The site on this target, a (2Fe-2S)-binding protein from the Terrabacteria group, sets a problem of mixed chemistry. Arg33, Arg44 and Arg89 put positive charge on one part of the surface, while Asp98 and Asp99 put negative charge on another. Between them lie greasy side chains (Leu31, Met92, Leu97) and a loop, Ala93 to Gly96, that offers mostly backbone. A binder has to match each charge with its opposite, cover the greasy patches and still come close enough to hydrogen-bond with the loop.

Target: MATIIAEGKTFEAADGTRLVNAIEDAGIDILHRCGGNARCTTCRVTFNSGEPTSFHPREKAKLESSDNVGNFRLSCHILCEGTMDVNVRQTMAGTGLDDPGSRPSDEIPADD

The binder was an antibody Fv, made of a heavy-chain variable domain (VH) and a light-chain variable domain (VL). Residues are numbered sequentially along each chain.

Starting design: VH: QVQLVQSGAEVKKPGSSVKVSCKASGYTITKSSIHWVRQAPGQGLEWIGYIYPKYDRLEYNQKFKDKATITADESTNTAYMELSSLRSEDTAVYYCARINHPPAYWGQGTLVTVSS VL: DIQMTQSPSTLSASVGDRVTITCSASSSDIILHWYQQKPGKAPKLLIYTASMLESGVPARFSGSGSGTEFTLTISSLQPDDFATYYCHQQGEGSSTFGQGTKVEVK

In the starting model, VH covered the 93–96 loop and the two aspartates, and VL covered the arginines, Thr91 and Leu97. Each step below tested one or two substitutions on the template, meaning the best design so far. The verdicts on binding come from scoring the interfaces of predicted structures; neither the structures nor the outcomes were measured.

### Step 1: VH Y52H + H101Y

This step placed histidine at position 52 in CDR-H2 and tyrosine at position 101 in CDR-H3. The pair was expected to be a much weaker binder, so the template stayed as it was. In the template, VH Tyr52 packed against the target's Met92, Ala93 and Asp98, and VH His101 packed against Asp98. The variant's model gave no reliable placement, so its new contacts cannot be read. Histidine is smaller and less greasy than tyrosine, which may have weakened the cover over Met92, but the two substitutions were not separated.

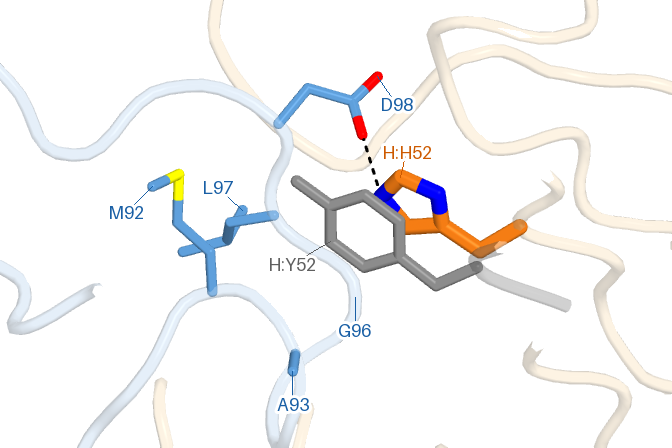
VH Y52H in close-up, with the old side chain in gray, the new one in orange and the target's Met92, Ala93, Gly96, Leu97 and Asp98 in blue. These views use one predicted model apiece and draw its polar contacts as dashes; the text counts only contacts that most of the models share.

### Step 2: VH R57K + H101R

Here lysine replaced arginine at position 57 in CDR-H2, and arginine replaced histidine at position 101 in CDR-H3. Predicted binding was improved, and the double variant became the template. VH Lys57 kept the packing on the target's Ala93 that Arg57 had made. VH Arg101 did more than His101: it formed salt bridges with both Asp98 and Asp99. Some of this was an exchange, since VH Arg98 gave up its own salt bridge with Asp98. The added positive charge facing two aspartates is a likely reason for the gain, though the step does not show how much each substitution contributed.

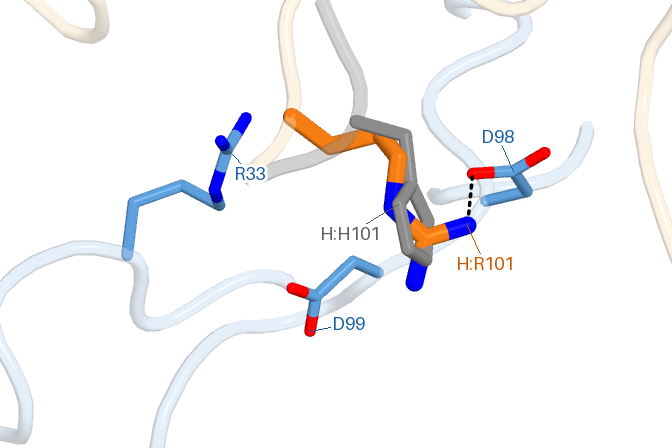
VH H101R in close-up, with the target's Arg33, Asp98 and Asp99.

### Step 3: VH S33E + P102L

Glutamate went in at position 33 in CDR-H1, and leucine at position 102 in CDR-H3. Predicted affinity was far lower, and the template was kept. VH Ser33 had been well occupied: its side chain hydrogen-bonded to the backbone of the target's Gly96 and packed there, while its own backbone hydrogen-bonded to Asp98. VH Pro102 made only slight contact with Arg33 and Asp99. No dependable pose emerged for the variant. Glutamate is larger than serine and charged, so it probably suited the tight spot beside Gly96 poorly, but the leucine was changed at the same time.

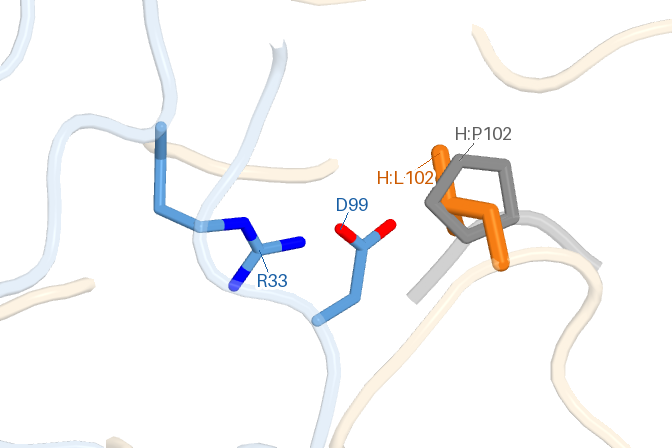
VH P102L, with the variant laid onto the earlier design's pose, beside the target's Arg33 and Asp99.

### Step 4: VH Y52F

Phenylalanine replaced tyrosine at position 52 in CDR-H2, a change that removes only a hydroxyl group. Predicted binding was essentially unchanged, so the template was not replaced. VH Phe52 still packed on the target's Met92 and Asp98 but no longer on Ala93, and VL Thr49 lost its packing on Cys40. The aromatic ring appears to do most of the work here, with the hydroxyl adding little.

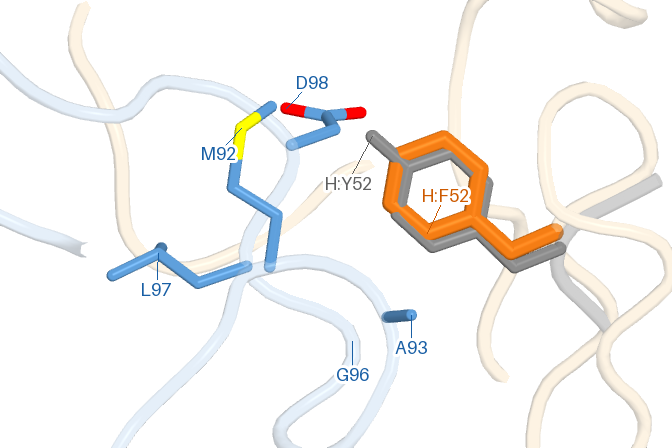
VH Y52F in close-up, with the target's Met92, Ala93, Gly96, Leu97 and Asp98.

### Step 5: VL I30S

In CDR-L1, serine took the place of isoleucine at position 30. The variant was expected to be a much weaker binder, and the template carried on. VL Ile30 had made only marginal contact with the target's Arg44 and Gln90, and the variant had no trustworthy pose to compare. Contacts this slight do not explain so large a drop. All that can be said is that a small polar side chain replaced a greasy one.

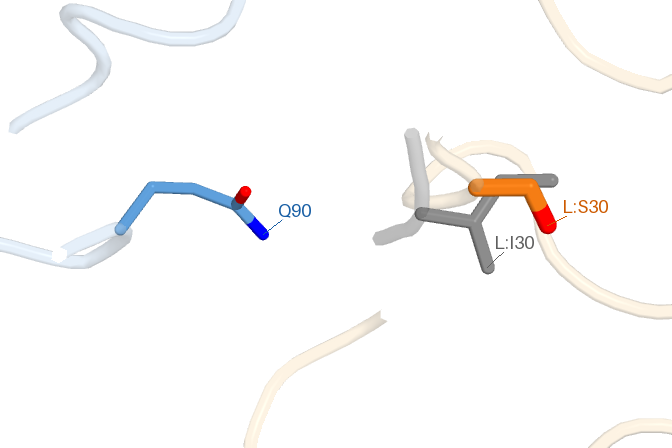
VL I30S in close-up, with the target's Gln90.

### Step 6: VL D29G

Glycine replaced aspartate at position 29, also in CDR-L1. This substitution was expected to reduce affinity severely, and it was not carried forward. In the template, VL Asp29 formed salt bridges with two target arginines, Arg44 and Arg89. Glycine has no side chain to offer them, and the model no longer settled on a confident placement. The loss of a negative charge between two positive ones is the likely cause.

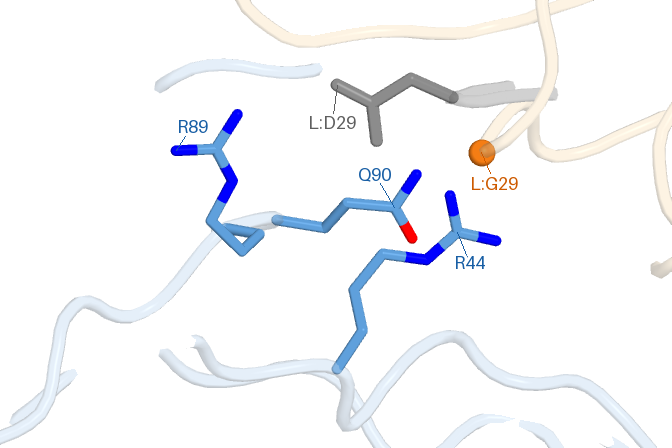
VL D29G, with the variant laid onto the earlier design's pose, beside the target's Arg44, Arg89 and Gln90.

### Step 7: VH R98Y + VL E92S

This pair changed both chains: tyrosine for arginine at VH position 98 in CDR-H3, and serine for glutamate at VL position 92 in CDR-L3. It underperformed the template in silico by a wide margin and was dropped. VH Arg98 had packed on the target's Asp98. VL Glu92 had hydrogen-bonded to both the backbone and the side chain of Thr91, and had packed on Gln90, Gly94 and Thr95. The variant's pose was too uncertain to show what replaced these contacts. Serine is shorter than glutamate and uncharged, and tyrosine lacks arginine's positive charge, so either change could have hurt; the step cannot say which did.

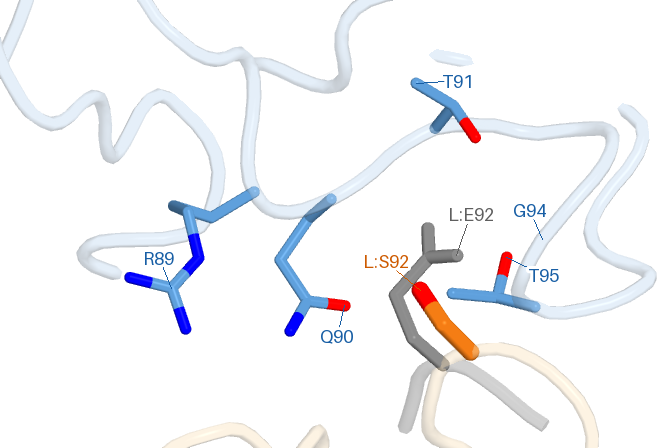
VL E92S in close-up, with the target's Arg89, Gln90, Thr91, Gly94 and Thr95.

### Step 8: VL I31M

Methionine replaced isoleucine at position 31 in CDR-L1. The variant outperformed the template in silico and took its place. VL Ile31 had packed on the target's Thr42 and Gln90. VL Met31 kept Thr42, let go of Gln90, and added Leu31, Thr95 and Leu97. Nearby, VL Glu92 gained packing on Arg89, while VL Gln90 lost its packing on Leu97. Methionine's longer, flexible, greasy side chain probably covered the two leucines better.

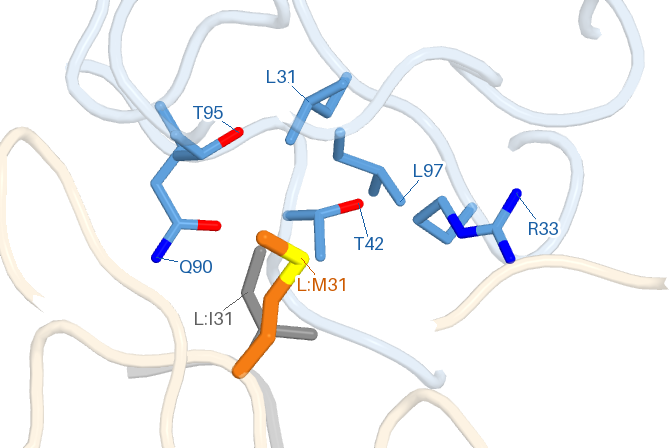
VL I31M in close-up, with the target's Leu31, Arg33, Thr42, Gln90, Thr95 and Leu97.

### Step 9: VH S33K + VL Y48L

Lysine was placed at VH position 33 in CDR-H1, and leucine at VL position 48, a framework residue. Predicted affinity was much lower, and the template stood. The model put the antibody in a different pose. There, VH Lys33 packed on the target's Asp67 and hydrogen-bonded to it through its backbone, and the Gly96 and Asp98 contacts of Ser33 were gone. VL Tyr48 had packed on Arg33, whereas Leu48 only grazed Asn71. Lysine's bulk may have been too much for the place serine had filled, but the two changes came together.

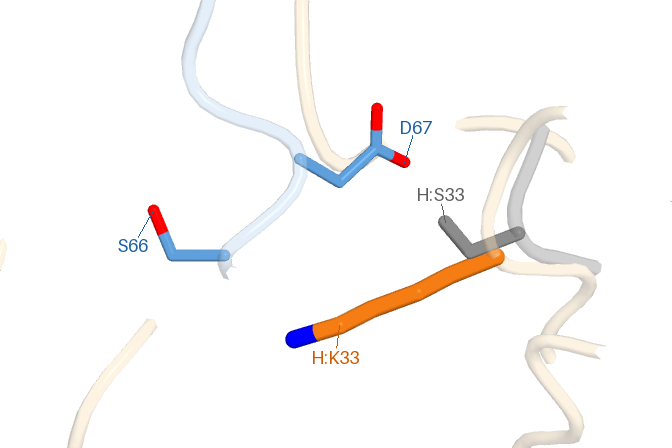
VH S33K, with the old binder laid onto the new pose, beside the target's Ser66 and Asp67.

### Step 10: VH Y52W

Tryptophan, the largest aromatic side chain, replaced tyrosine at position 52 in CDR-H2. The result was expected to be a far weaker binder, and the template was retained. VH Trp52 still packed on the same three target residues, Met92, Ala93 and Asp98. The losses were next door: VH Tyr50 no longer hydrogen-bonded to the backbone of Gly94 and Gly96, and VH Arg101 lost its packing on Asp98. The extra bulk may have pushed these neighbors out of place.

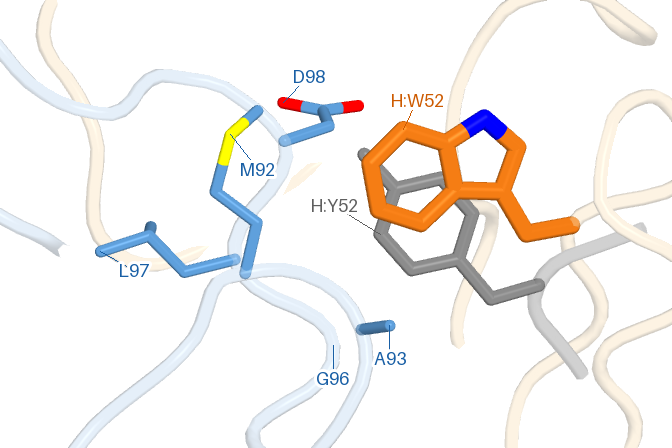
VH Y52W in close-up, with the target's Met92, Ala93, Gly96, Leu97 and Asp98.

### Step 11: VL A50E

Glutamate replaced alanine at position 50 in CDR-L2. Predicted binding was improved, and this variant became the template. Neither VL Ala50 nor VL Glu50 held a steady contact with the target, and no other contact changed. The contacts therefore offer no explanation for the gain, which is best treated as an observation without a mechanism.

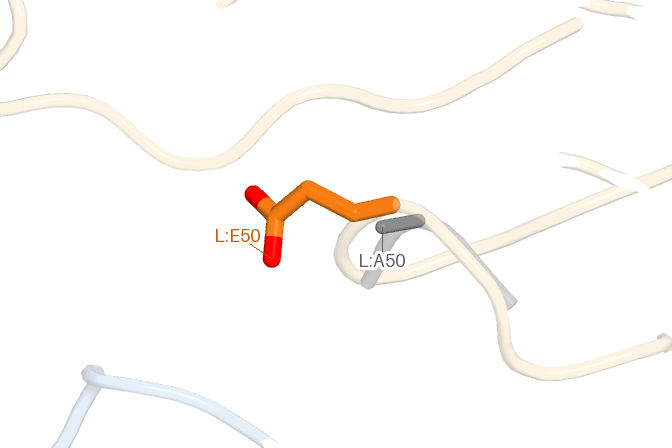
VL A50E in close-up, where no target residue lies near enough to be drawn.

### Step 12: VH S33K

Lysine returned to position 33 in CDR-H1, this time alone. Predicted affinity was again far lower, and the template was unchanged. As before, the pose shifted, with VH Lys33 packing on the target's Asp67 and its backbone hydrogen-bonding there, while Ser33's contacts with Gly96 and Asp98 disappeared. The substitution was thus enough by itself to bring a large predicted loss, probably because the long, charged side chain did not fit where the small serine had.

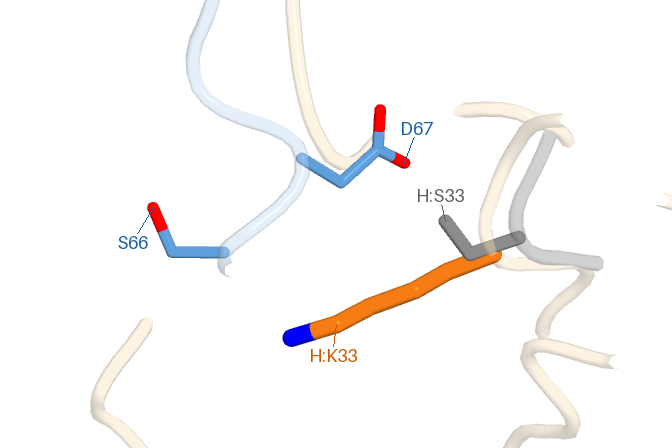
VH S33K as a single substitution, with the old binder laid onto the new pose, beside the target's Ser66 and Asp67.

### Step 13: VL D29I

Isoleucine was tried at position 29 in CDR-L1. It was expected to be a much weaker binder, so the template remained. The salt bridges from VL Asp29 to the target's Arg44 and Arg89 gave way to a faint touch on Arg44. VL Ser28 also lost its backbone hydrogen bond to Arg44, and VH Tyr50 its hydrogen bond to the backbone of Gly96. New contacts, such as VL Ile30 packing on Gln90, did not make up for this in the prediction. A greasy side chain cannot balance arginine's charge, which is the likely reason.

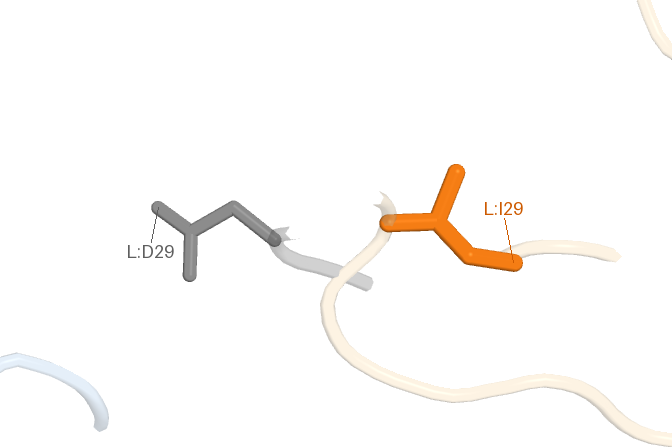
VL D29I, with the old binder laid onto the new pose, where no target residue lies near enough to be drawn.

### Step 14: VL D29Q + T49I

Glutamine went in at position 29 in CDR-L1, and isoleucine at position 49 in CDR-L2. The pair strongly underperformed the template in silico and was set aside. VL Gln29 made only light contact with the target's Arg44, Asn68 and Asn71, with no salt bridge. VL Ile49 still packed on Arg33 but lost the hydrogen bond that Thr49 had made. Glutamine is polar but neutral, so the missing charge probably mattered, although the share of each substitution is unknown.

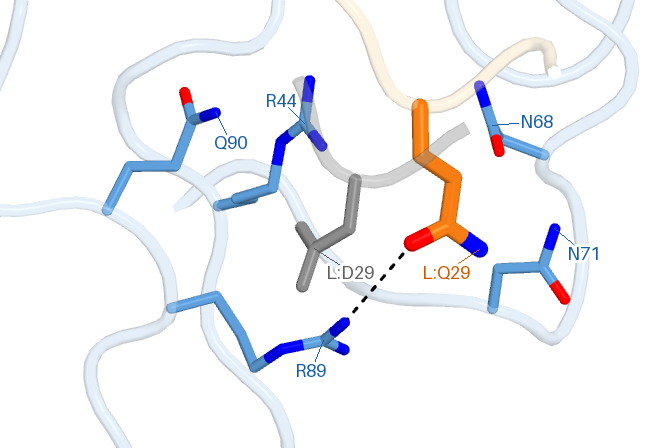
VL D29Q in close-up, with the target's Arg44, Asn68, Asn71, Arg89 and Gln90.

### Step 15: VH P102I

Isoleucine replaced proline at position 102 in CDR-H3. Predicted binding was about the same, and the template was kept. VH Pro102 had only skimmed the target's Arg33 and Asp99. VH Ile102 gained a backbone hydrogen bond to Asp99, while VL Glu92 lost its packing on Arg89. The small gain and small loss may simply have offset each other.

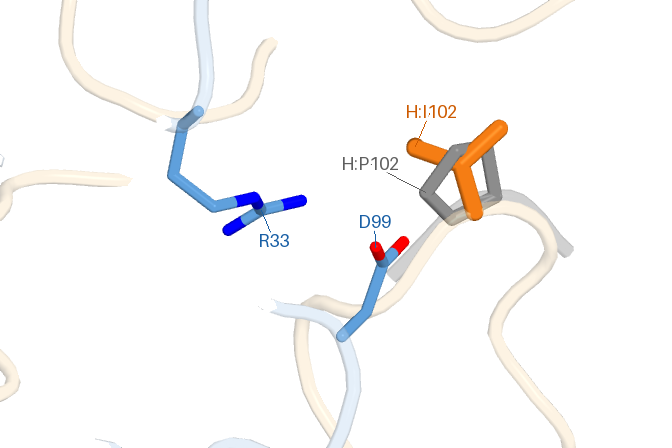
VH P102I in close-up, with the target's Arg33 and Asp99.

### Step 16: VL T49G

Glycine replaced threonine at position 49 in CDR-L2. Predicted binding was reduced, though less drastically than in the worst cases, and the template held. VL Thr49 had packed on the target's Arg33 and hydrogen-bonded to it; Gly49 kept no steady contact. VL Met52 also lost its packing on Cys34. VH Ser32 gained a hydrogen bond to Asp98, but VH Arg98 exchanged its salt bridge there for packing. The missing side chain at Arg33 is the simplest explanation.

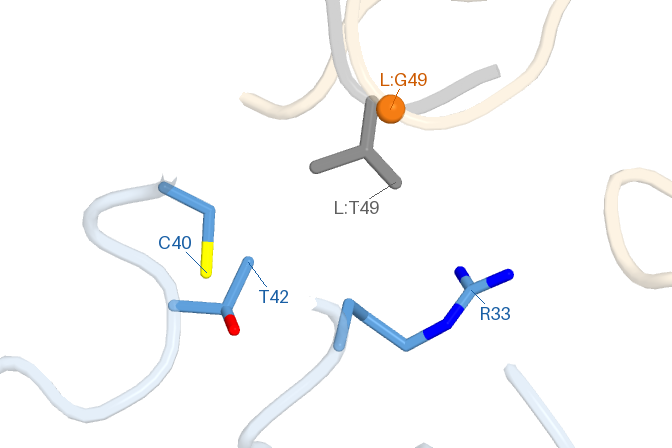
VL T49G in close-up, with the target's Arg33, Cys40 and Thr42.

### The final design

The best design was the template set at step 11. It carried VH R57K + H101R and VL I31M + A50E, and it was expected to be a far stronger binder than the starting design.

Final design: VH: QVQLVQSGAEVKKPGSSVKVSCKASGYTITKSSIHWVRQAPGQGLEWIGYIYPKYDKLEYNQKFKDKATITADESTNTAYMELSSLRSEDTAVYYCARINRPPAYWGQGTLVTVSS VL: DIQMTQSPSTLSASVGDRVTITCSASSSDIMLHWYQQKPGKAPKLLIYTESMLESGVPARFSGSGSGTEFTLTISSLQPDDFATYYCHQQGEGSSTFGQGTKVEVK

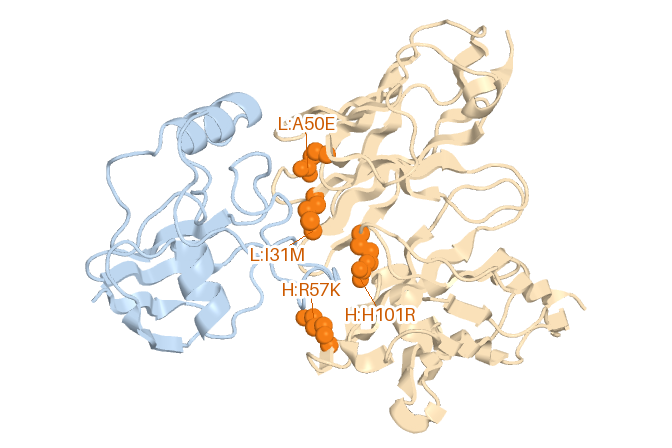
The whole final complex, with the target in pale blue, the binder in pale orange and the side chains that differ from the start as orange spheres.

### What this target wants from a binder

The predictions favor a negative charge facing Arg44 and Arg89. VL Asp29 filled that role, and glycine or isoleucine alone, or glutamine alongside a second change, all came with large predicted losses. At the opposite pole, Asp98 and Asp99 appear to favor positive charge. VH Arg101 supplied it in a step that improved the prediction, though R57K came with it.

Beside Gly96, the predictions favor a small, hydrogen-bonding residue such as VH Ser33. Lysine there was strongly unfavorable by itself, and glutamate was too as part of a pair. Over Met92, an aromatic ring of moderate size is favored at VH 52: tyrosine and phenylalanine were about equal, tryptophan was much worse, and histidine fared badly in a pair.

Near Leu31 and Leu97, a long, flexible, greasy side chain is favored, as with VL Met31. VL Ile30 is best left greasy, since serine was predicted to be costly there, for reasons the contacts do not show. Facing Arg33, VL Thr49 is worth keeping for its packing and hydrogen bond. VH 102 seems tolerant, as isoleucine matched proline.

Some points stay open. VH Arg98 and VL Glu92 were changed only together, so their separate worth is unknown, and the benefit of VL Glu50 has no visible cause. What the predictions most clearly advise against is removing the charge at VL 29, placing lysine at VH 33 and putting tryptophan at VH 52.